# Side-chain substitutions in a minibinder against a bS18 acetyltransferase

A phenylalanine on a target loop, near a tryptophan from a neighbouring strand, marked this binding site. The target was the [ribosomal protein bS18]-alanine N-acetyltransferase of Thomasclavelia, and the binder was a helical protein of 93 residues. All structures and binding effects here were computed, and only experiments could confirm them.

Target sequence: MLIRKMNYLDVDTIVEIEKELFTSPWSRDDLYYEVEKNAFSTILILENDDEIVGYIGMWLLGDQTQITTIGIRKMYQGKGYGKLLMDKCEEITKMQEYPNINLEVRVSNEKAINLYKKCGFKIVATRKNYYQDNHEDAYLMIKEMEGK

Starting binder sequence: MSLSSITEEEFKKIKEFQKKMGLDNEKILEIFKEVMSKFKVDSKSERRENYEIIEVLQEFLKELKKEGFSEKEIRKAIKFAYVVLKKLLFSEA

Structure prediction before any mutation:
């Protein structure tokens, strides 16, 4: 297993994984923006012998990490790879000396919420009508970093 | 909400916050004010409302680098700007 930075050659594959996993997936243009134009964005790829297993996107915002997306291909789910990517995000956050990681997640996304809870994230707020496509609420979840 | 229409009272609070963070640099504040004046946020509660913040932060980062601020100063300025933008965009004043 290898973790590496996403580059523009990965975009088509990540678009297909997004469509597999999400009802409102990131577009090709969204992913290009994150990879090529967003100065605060990092997307990491989890790879096994040239096959993309999953990915995690994050923003490094000066005093916190914000997770923007996490995806594990369906055939690789339930094998601990989501935790592996979350652990890498925590490692980067610790290296930056940021005090926390935060994210917004659809209240209906039970698999993601359960993963985040297992990683030590807590729900701290609900943002009403957060998502444009169906006006779904979002949970704001935060993990305070240990080592203080 | 428009970042170019920040009230005098709101700007006074922003200035106080800058001082509290130990970032009492008038040039940084002037740059941030100018950058904010260029952006109009015409949507509320967007799915990716943070992208509007990112666009402002990227312009701010660009201008800070042009002025030759240190990496440490830039990180502190970006933290300041992010906190202010979150409050302005997620809070009704």
């Amino acid at each position: 297993m290898l973790i590496r930075k996403m580059n523009y050659l990965d975009v088509d594959t990540i678009v297909e994984i997004e469509k597999e996993l999400f009802t409102s997936p990131w577009s090709r243009d969204d992913l290009y923006y994150e990879v090529e134009k967003n100065a605060f964005s990092t997307i990491l790829i989890l790879e096994n012998d040239d096959e993309i297993v999953g990915y995690i996107g994050m923003w490094l915002l000066g005093d916190q990490t914000q997770i923007t997306t996490i995806g594990i291909r369906k055939m690789y789910q339930g094998k601990g790879y989501g935790k592996l990517l979350m652990d890498k995000c925590e490692e980067i956050t610790k290296m930056q000396e940021y005090p926390n990681i935060n994210l917004e997640v659809r209240v209906s996304n039970e698999k993601a919420i359960n993963l985040y809870k297992k990683c030590g994230f807590k729900i701290v707020a609900t943002r009403k009508n957060y998502y444009q496509d169906n006006h779904e609420d979002a949970y704001l979840m935060i993990k305070e970093m240990e080592g203080k | 909400m428009s970042l170019s229409s920040i009230t005098e009272e709101e700007f006074k609070k922003i200035k106080e916050f800058q001082k509290k963070m130990g970032l009492d640099n008038e040039k940084i504040l002037e740059i941030f004010k100018e950058v904010m004046s260029k952006f109009k946020v015409d949507s509320k509660s967007e799915r990716r409302e943070n992208y509007e913040i990112i666009e402002v932060l990227q312009e701010f980062l660009k201008e800070l680098k042009k002025e030759g601020f240190s990496e440490k100063e830039i990180r502190k300025a970006i933290k300041f700007a992010y906190v202010v933008l979150k409050k302005l965009l997620f809070s009704e004043a």

At the start, binder helix 3 laid I54, L57, Q58 and L61 against that phenylalanine, F40, while N50, Y51 and I54 met the tryptophan, W59. From helix 4, I78 also reached F40, and Y82 rested on target L61 and Q64. Each variant was compared with the parent sequence, the best design up to that point.

## E46→Y + Q58→R

Predicted affinity fell sharply with E46→Y + Q58→R, and the binder could not be placed reliably. E46 had only grazed the target, but Q58 had packed on target A39 and F40 and hydrogen-bonded to Y33 and the A39 backbone. A longer, charged arginine may have fitted poorly there.

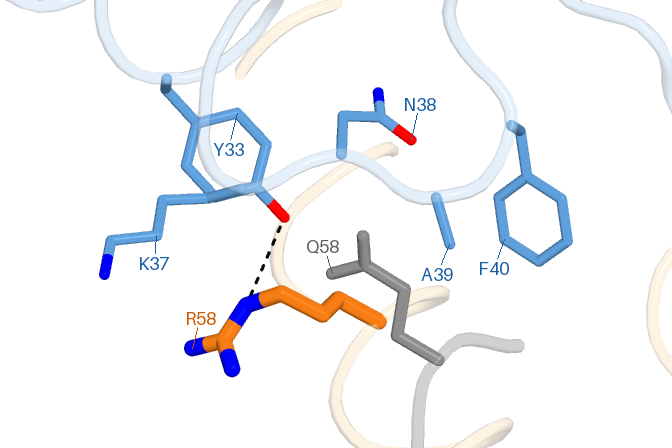
Q58→R near target Y33, A39 and F40, with the old side chain gray, the new one orange and target residues blue. Each close-up shows one of several predicted models, with close polar atoms joined by dashes; the text goes by what most predictions agree on, which may be fewer bonds.

## E46→N + K79→L + F90→Y

E46→N + K79→L + F90→Y was predicted to be strongly beneficial and became the parent sequence. L79 kept the lysine's packing on target D63 and added Q64. Y90 settled on target Y130, where phenylalanine had made no lasting contact, while N46 stayed free. Broader packing may explain the gain, though no substitution was tested alone.

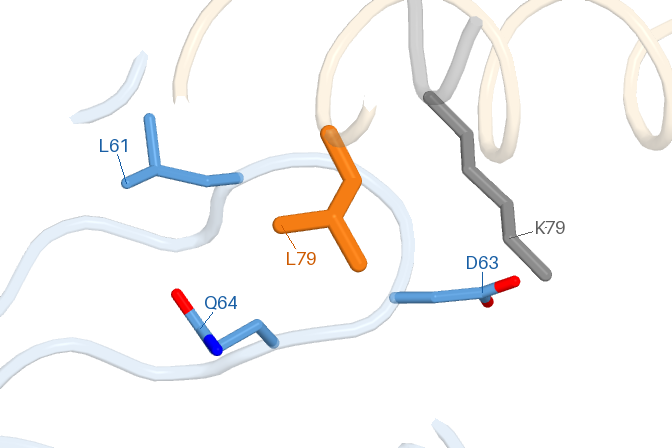
K79→L beside target L61, D63 and Q64.

## E49→M + A77→G

Predicted binding was weaker with E49→M + A77→G. E49 had packed on target W26 and W59, whereas M49 made no steady contact, and binder Y51 lost target E34. Position 77 touched the target in neither form, but glycine may have destabilised helix 4.

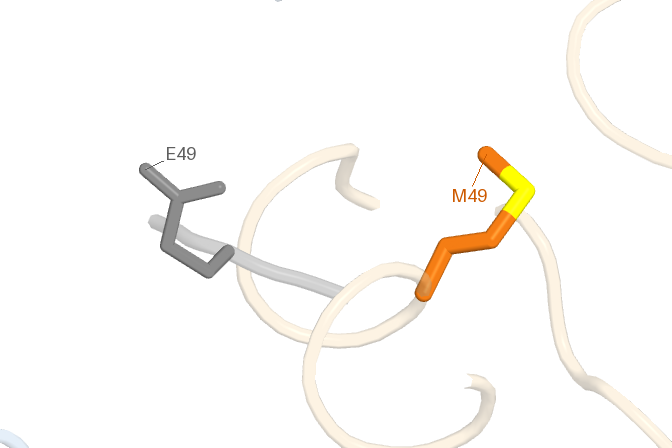
E49→M, with the old binder overlaid on the new pose and no target residue near enough to draw.

## L79→K + Y82→W

L79→K + Y82→W was predicted to be harmful. The restored lysine formed a salt bridge with target D63 but gave up Q64. W82 still packed on target W59 and L61, yet lacked the tyrosine's hydrogen bond to Q66. Binder S91 also lost its backbone pairing with target K128. The new salt bridge apparently did not repay these losses.

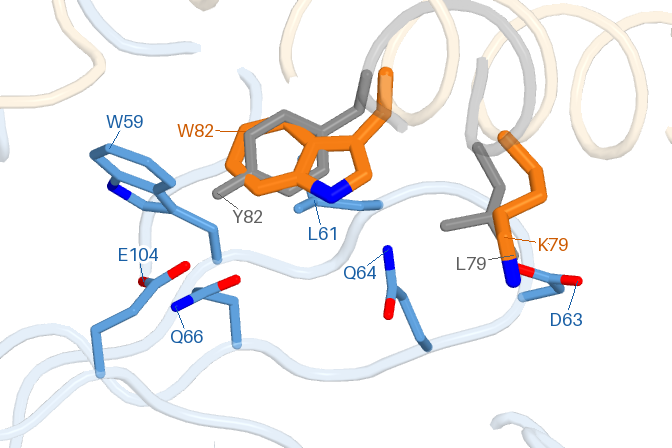
Y82→W + L79→K among target W59, L61, D63, Q64 and Q66.

## R48→S + I54→V + Y82→R

R48→S + I54→V + Y82→R lowered predicted affinity greatly and left the pose uncertain. R48 had paired with target E18 and packed on W26, both probably beyond a serine's reach. Valine shortened the side chain lying among target Y33, N38, F40 and W59, and R82 replaced an aromatic ring with a charge.

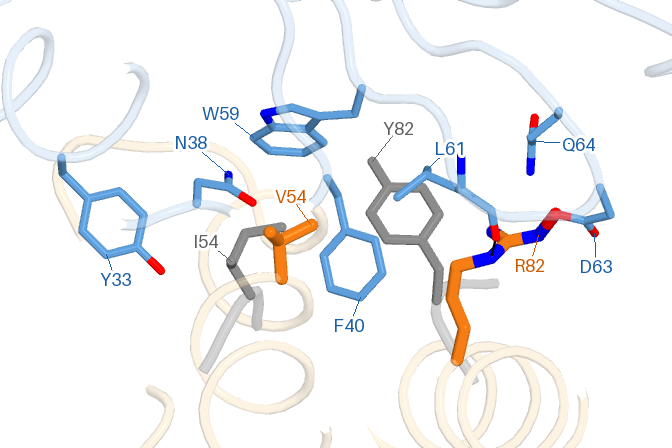
Y82→R + I54→V near target F40, W59 and L61.

## I54→L + A93→Y

Predicted binding was much weaker for I54→L + A93→Y, with no dependable complex. Leucine is as hydrophobic as isoleucine but branches differently, which could matter between target F40 and W59. Alternatively, a bulky tyrosine may have disturbed A93's backbone hydrogen bond to target T126 and its packing on K128.

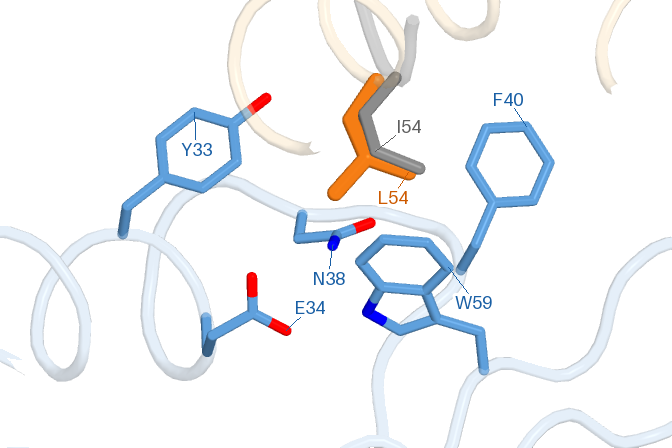
I54→L among target Y33, N38, F40 and W59.

## R48→F + E55→M + L79→K

R48→F + E55→M + L79→K was predicted to be highly deleterious, and no clear binding mode emerged. Phenylalanine could not replace R48's salt bridge to target E18, nor methionine readily mimic E55's hydrogen bond to target Y33. The leucine that had packed on target Q64 was gone too.

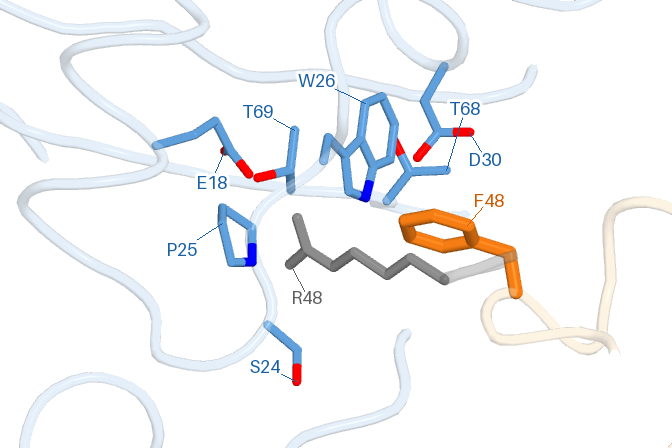
R48→F near target E18, W26 and D30.

## R48→S + R75→Y + Y82→E

With R48→S + R75→Y + Y82→E, predicted affinity dropped steeply and the binder's position was unresolved. R75 had formed a salt bridge with target D63, hydrogen-bonded to the G62 and Q96 backbones and packed on Y98. Tyrosine lacks the charged, multi-donor tip suited to that site. The substitutions also removed R48's charge and Y82's ring.

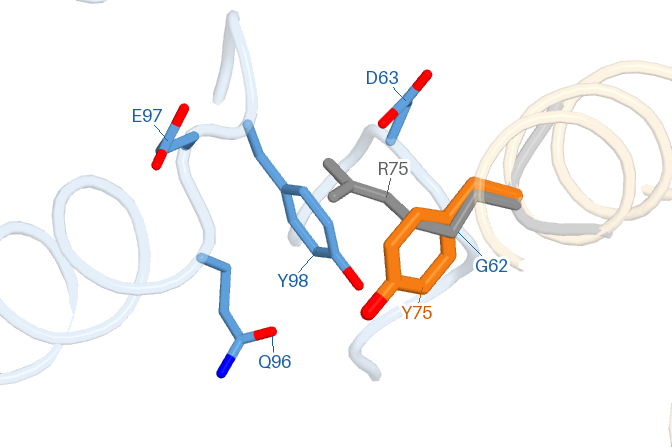
R75→Y overlaid on the parent pose, near target G62, D63, Q96 and Y98.

## R47→N + R75→F

R47→N + R75→F was predicted to be very harmful, yielding no trustworthy pose. R47 had only brushed target D30 and Y33, making position 75 the likelier cause, since phenylalanine offers no hydrogen-bond donors. Losing positive charge near D30 may also have mattered.

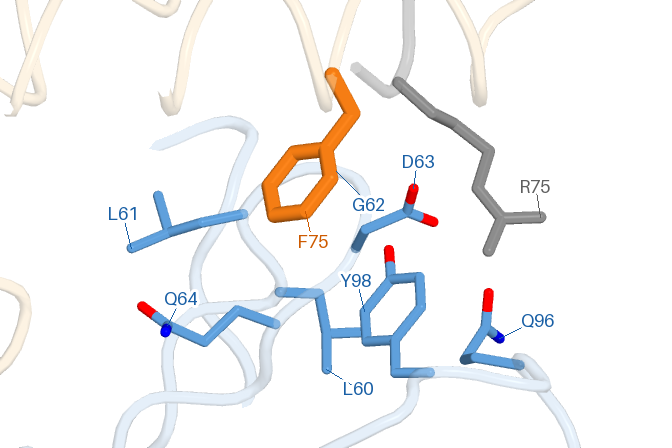
R75→F overlaid on the parent pose, near target G62, D63 and Q96.

## E49→M + R75→V + S91→Q

Predicted binding weakened greatly with E49→M + R75→V + S91→Q, and the complex was poorly defined. A short, nonpolar valine could not reproduce R75's polar network. E49 had packed on target W26 and W59, while S91 had bonded to target K128 through its backbone, which glutamine could in principle still do.

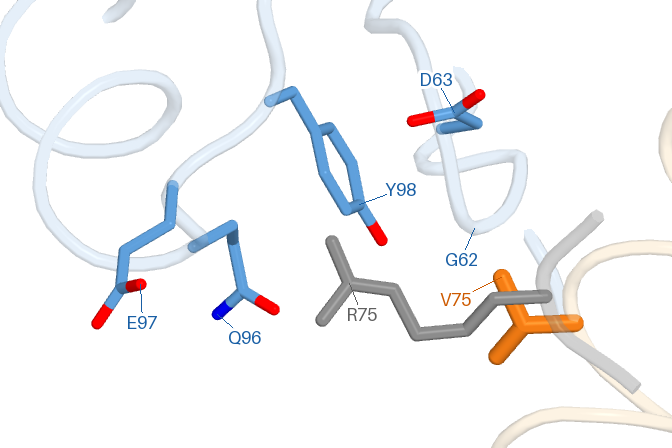
R75→V near target G62, D63, Q96 and Y98.

## R47→W + L61→F

R47→W + L61→F brought a large fall in predicted affinity and no reliable placement. Binder L61 had packed on target F40, where a rigid ring may have been too large. Tryptophan also put uncharged bulk near the target's acidic D30.

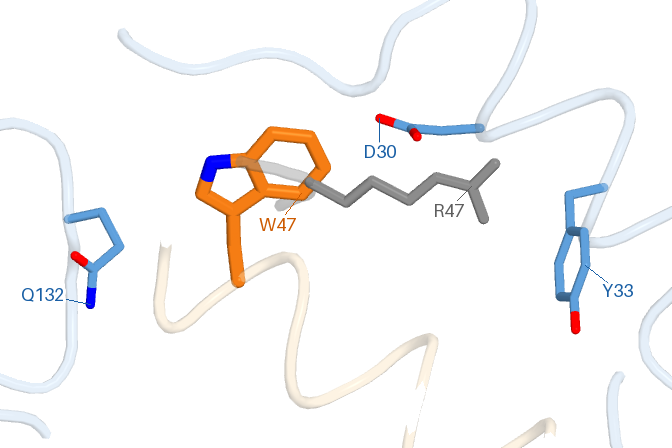
R47→W overlaid on the parent pose, near target D30, Y33 and Q132.

## E55→R + R75→V + K76→E

E55→R + R75→V + K76→E was predicted to be severely deleterious, leaving the pose in doubt. R75 and, more loosely, K76 had faced target D63, so that acid lost positive neighbours and gained a potentially repulsive one. E55, which had hydrogen-bonded to target Y33, had its charge reversed.

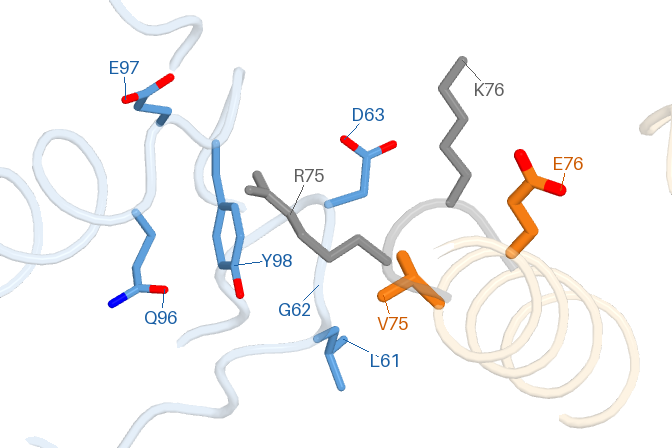
R75→V + K76→E near target G62, D63 and Q96.

## R48→A + E92→L

Predicted affinity fell with R48→A + E92→L. R48 had formed a salt bridge with target E18, and E92 with target R127. Neither uncharged replacement kept a steady contact. Binder N46 and R47 found new hydrogen bonds to the target backbone, which seemingly did not compensate.

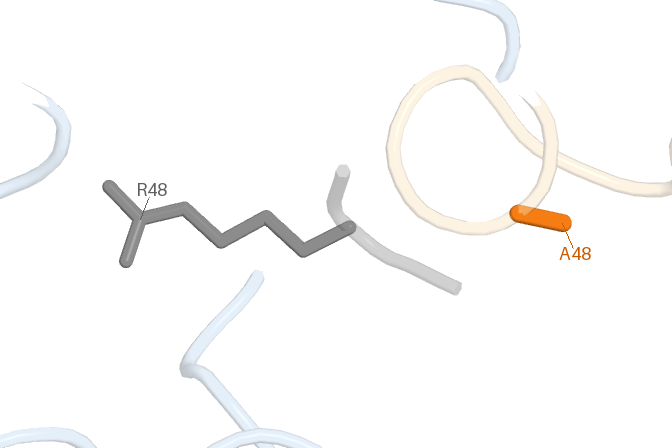
R48→A, with the old binder overlaid on the new pose and no target residue within drawing range.

## R47→E + R48→V + E92→D

For R47→E + R48→V + E92→D, predicted binding was far weaker, with no convincing pose. Replacing both arginines made this stretch of helix 3 more negative opposite target E18 and D30. D92 kept its charge but may have been too short for target R127.

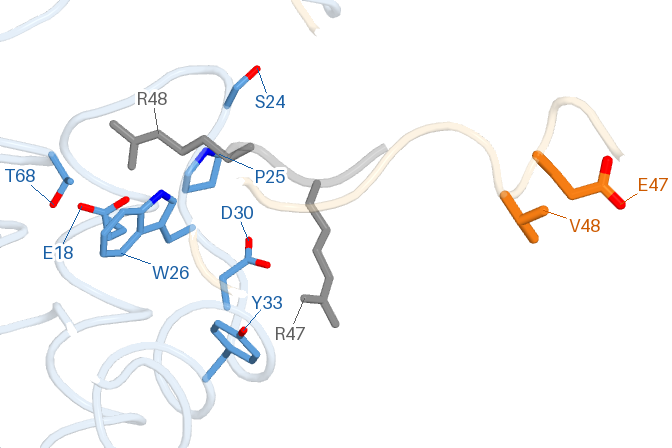
R48→V + R47→E overlaid on the parent pose, near target E18, W26 and D30.

## I54→T + L57→R + R75→N

I54→T + L57→R + R75→N was predicted to be extremely harmful, and the binder found no well-defined position. Threonine and arginine brought polarity where I54 and L57 had covered target F40. Asparagine can donate hydrogen bonds, but lacks the length and charge R75 had offered target D63.

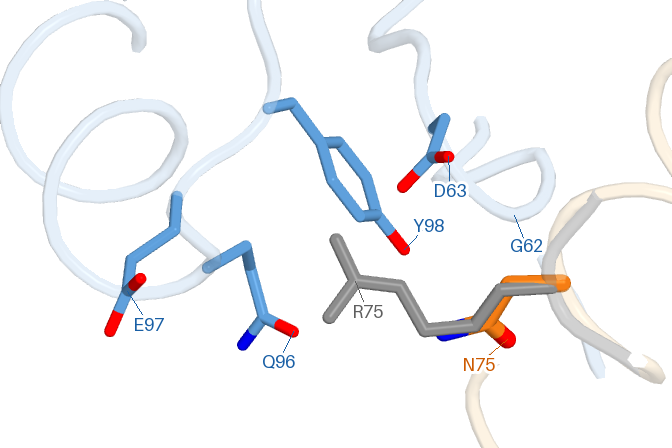
R75→N overlaid on the parent pose, near target G62, D63 and Q96.

## Y51→R + E55→V

Predicted affinity rose with Y51→R + E55→V, which became the parent sequence. Y51 had packed on target D30, Y33 and E34 and hydrogen-bonded to E34. R51 still lay on Y33 and formed salt bridges with D29 and D30. V55 lost the glutamate's hydrogen bond and merely skimmed Y33. Both substitutions made the helix more positive, which plausibly suited this acidic patch.

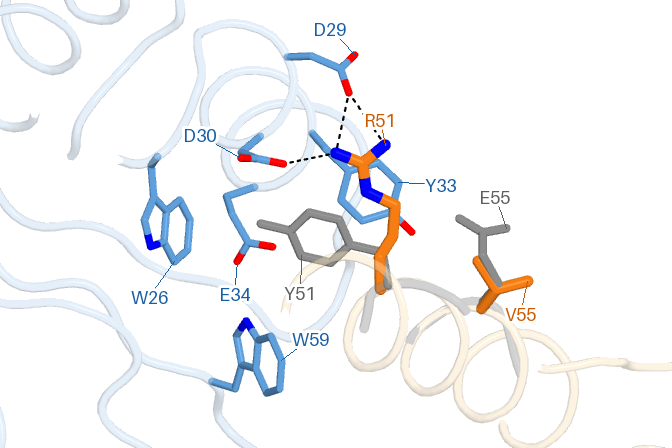
Y51→R + E55→V near target D29, D30, Y33 and E34.

## E49→M + N50→D

E49→M + N50→D was predicted to be neutral, and the parent sequence was retained. M49 packed on target Q132, to which E49 had by then been hydrogen-bonded. D50 stayed on target W59 but lost the asparagine's bond to Y130. New bonds from binder N46 to the target's Y130 and Q132 backbones may have offset this.

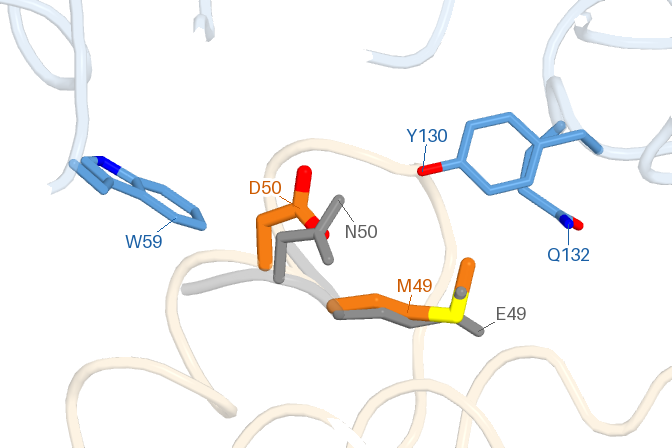
N50→D + E49→M near target W59, Y130 and Q132.

## K27→R + E49→M

K27→R + E49→M was predicted to be helpful and was carried forward. The contacts did not explain why: position 27 made no steady target contact in either form, and M49 gave up E49's hydrogen bond to target Q132. Given the mixed outcomes of earlier variants carrying E49→M, its effect may have depended on the surrounding sequence.

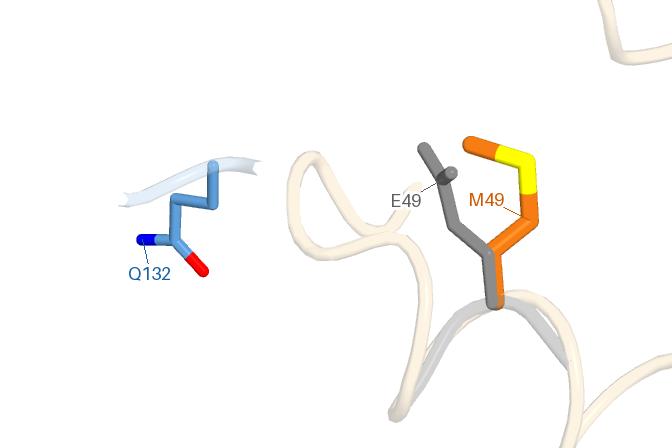
E49→M beside target Q132.

## What the predictions favor at this site

The best design combined K27→R, E46→N, E49→M, Y51→R, E55→V, K79→L and F90→Y. Its predicted binding was much stronger than the starting design's, with a confidently modelled interface.

Final binder sequence: MSLSSITEEEFKKIKEFQKKMGLDNERILEIFKEVMSKFKVDSKSNRRMNREIIVVLQEFLKELKKEGFSEKEIRKAILFAYVVLKKLLYSEA

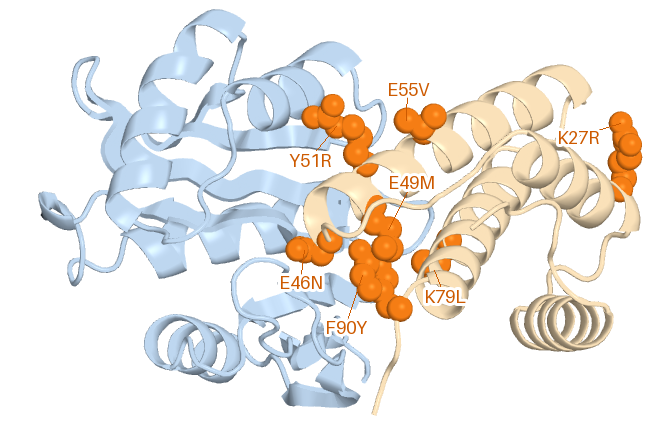
The final complex, with the target pale blue, the binder pale orange and side chains that differ from the start as orange spheres.

Because substitutions always came in groups, preferences at single positions remain inferences. The predictions favored aliphatic side chains at binder I54, L57, L61 and I78 around target F40, with Q58 bonding to the A39 backbone. Y82 supplied a ring for target W59 and L61 and a hydroxyl for Q66, while L79 packed on D63 and Q64.

Around that core, they favored complementary charge. Binder R47, R48 and R51 finally paired with target D29 and D30, R75 with D63 and nearby backbone carbonyls, K86 with E104, and E92 with R127. Binder N46, N50 and Y90 gathered at target Y130, and the backbones of S91 and A93 paired with target K128 and T126.

The predictions argued against reshaping the side chains around target F40 or making them more polar, and against adding negative charge opposite target D30 or D63. Every variant that replaced binder R47, R48, I54, R75 or Y82 had weaker predicted binding.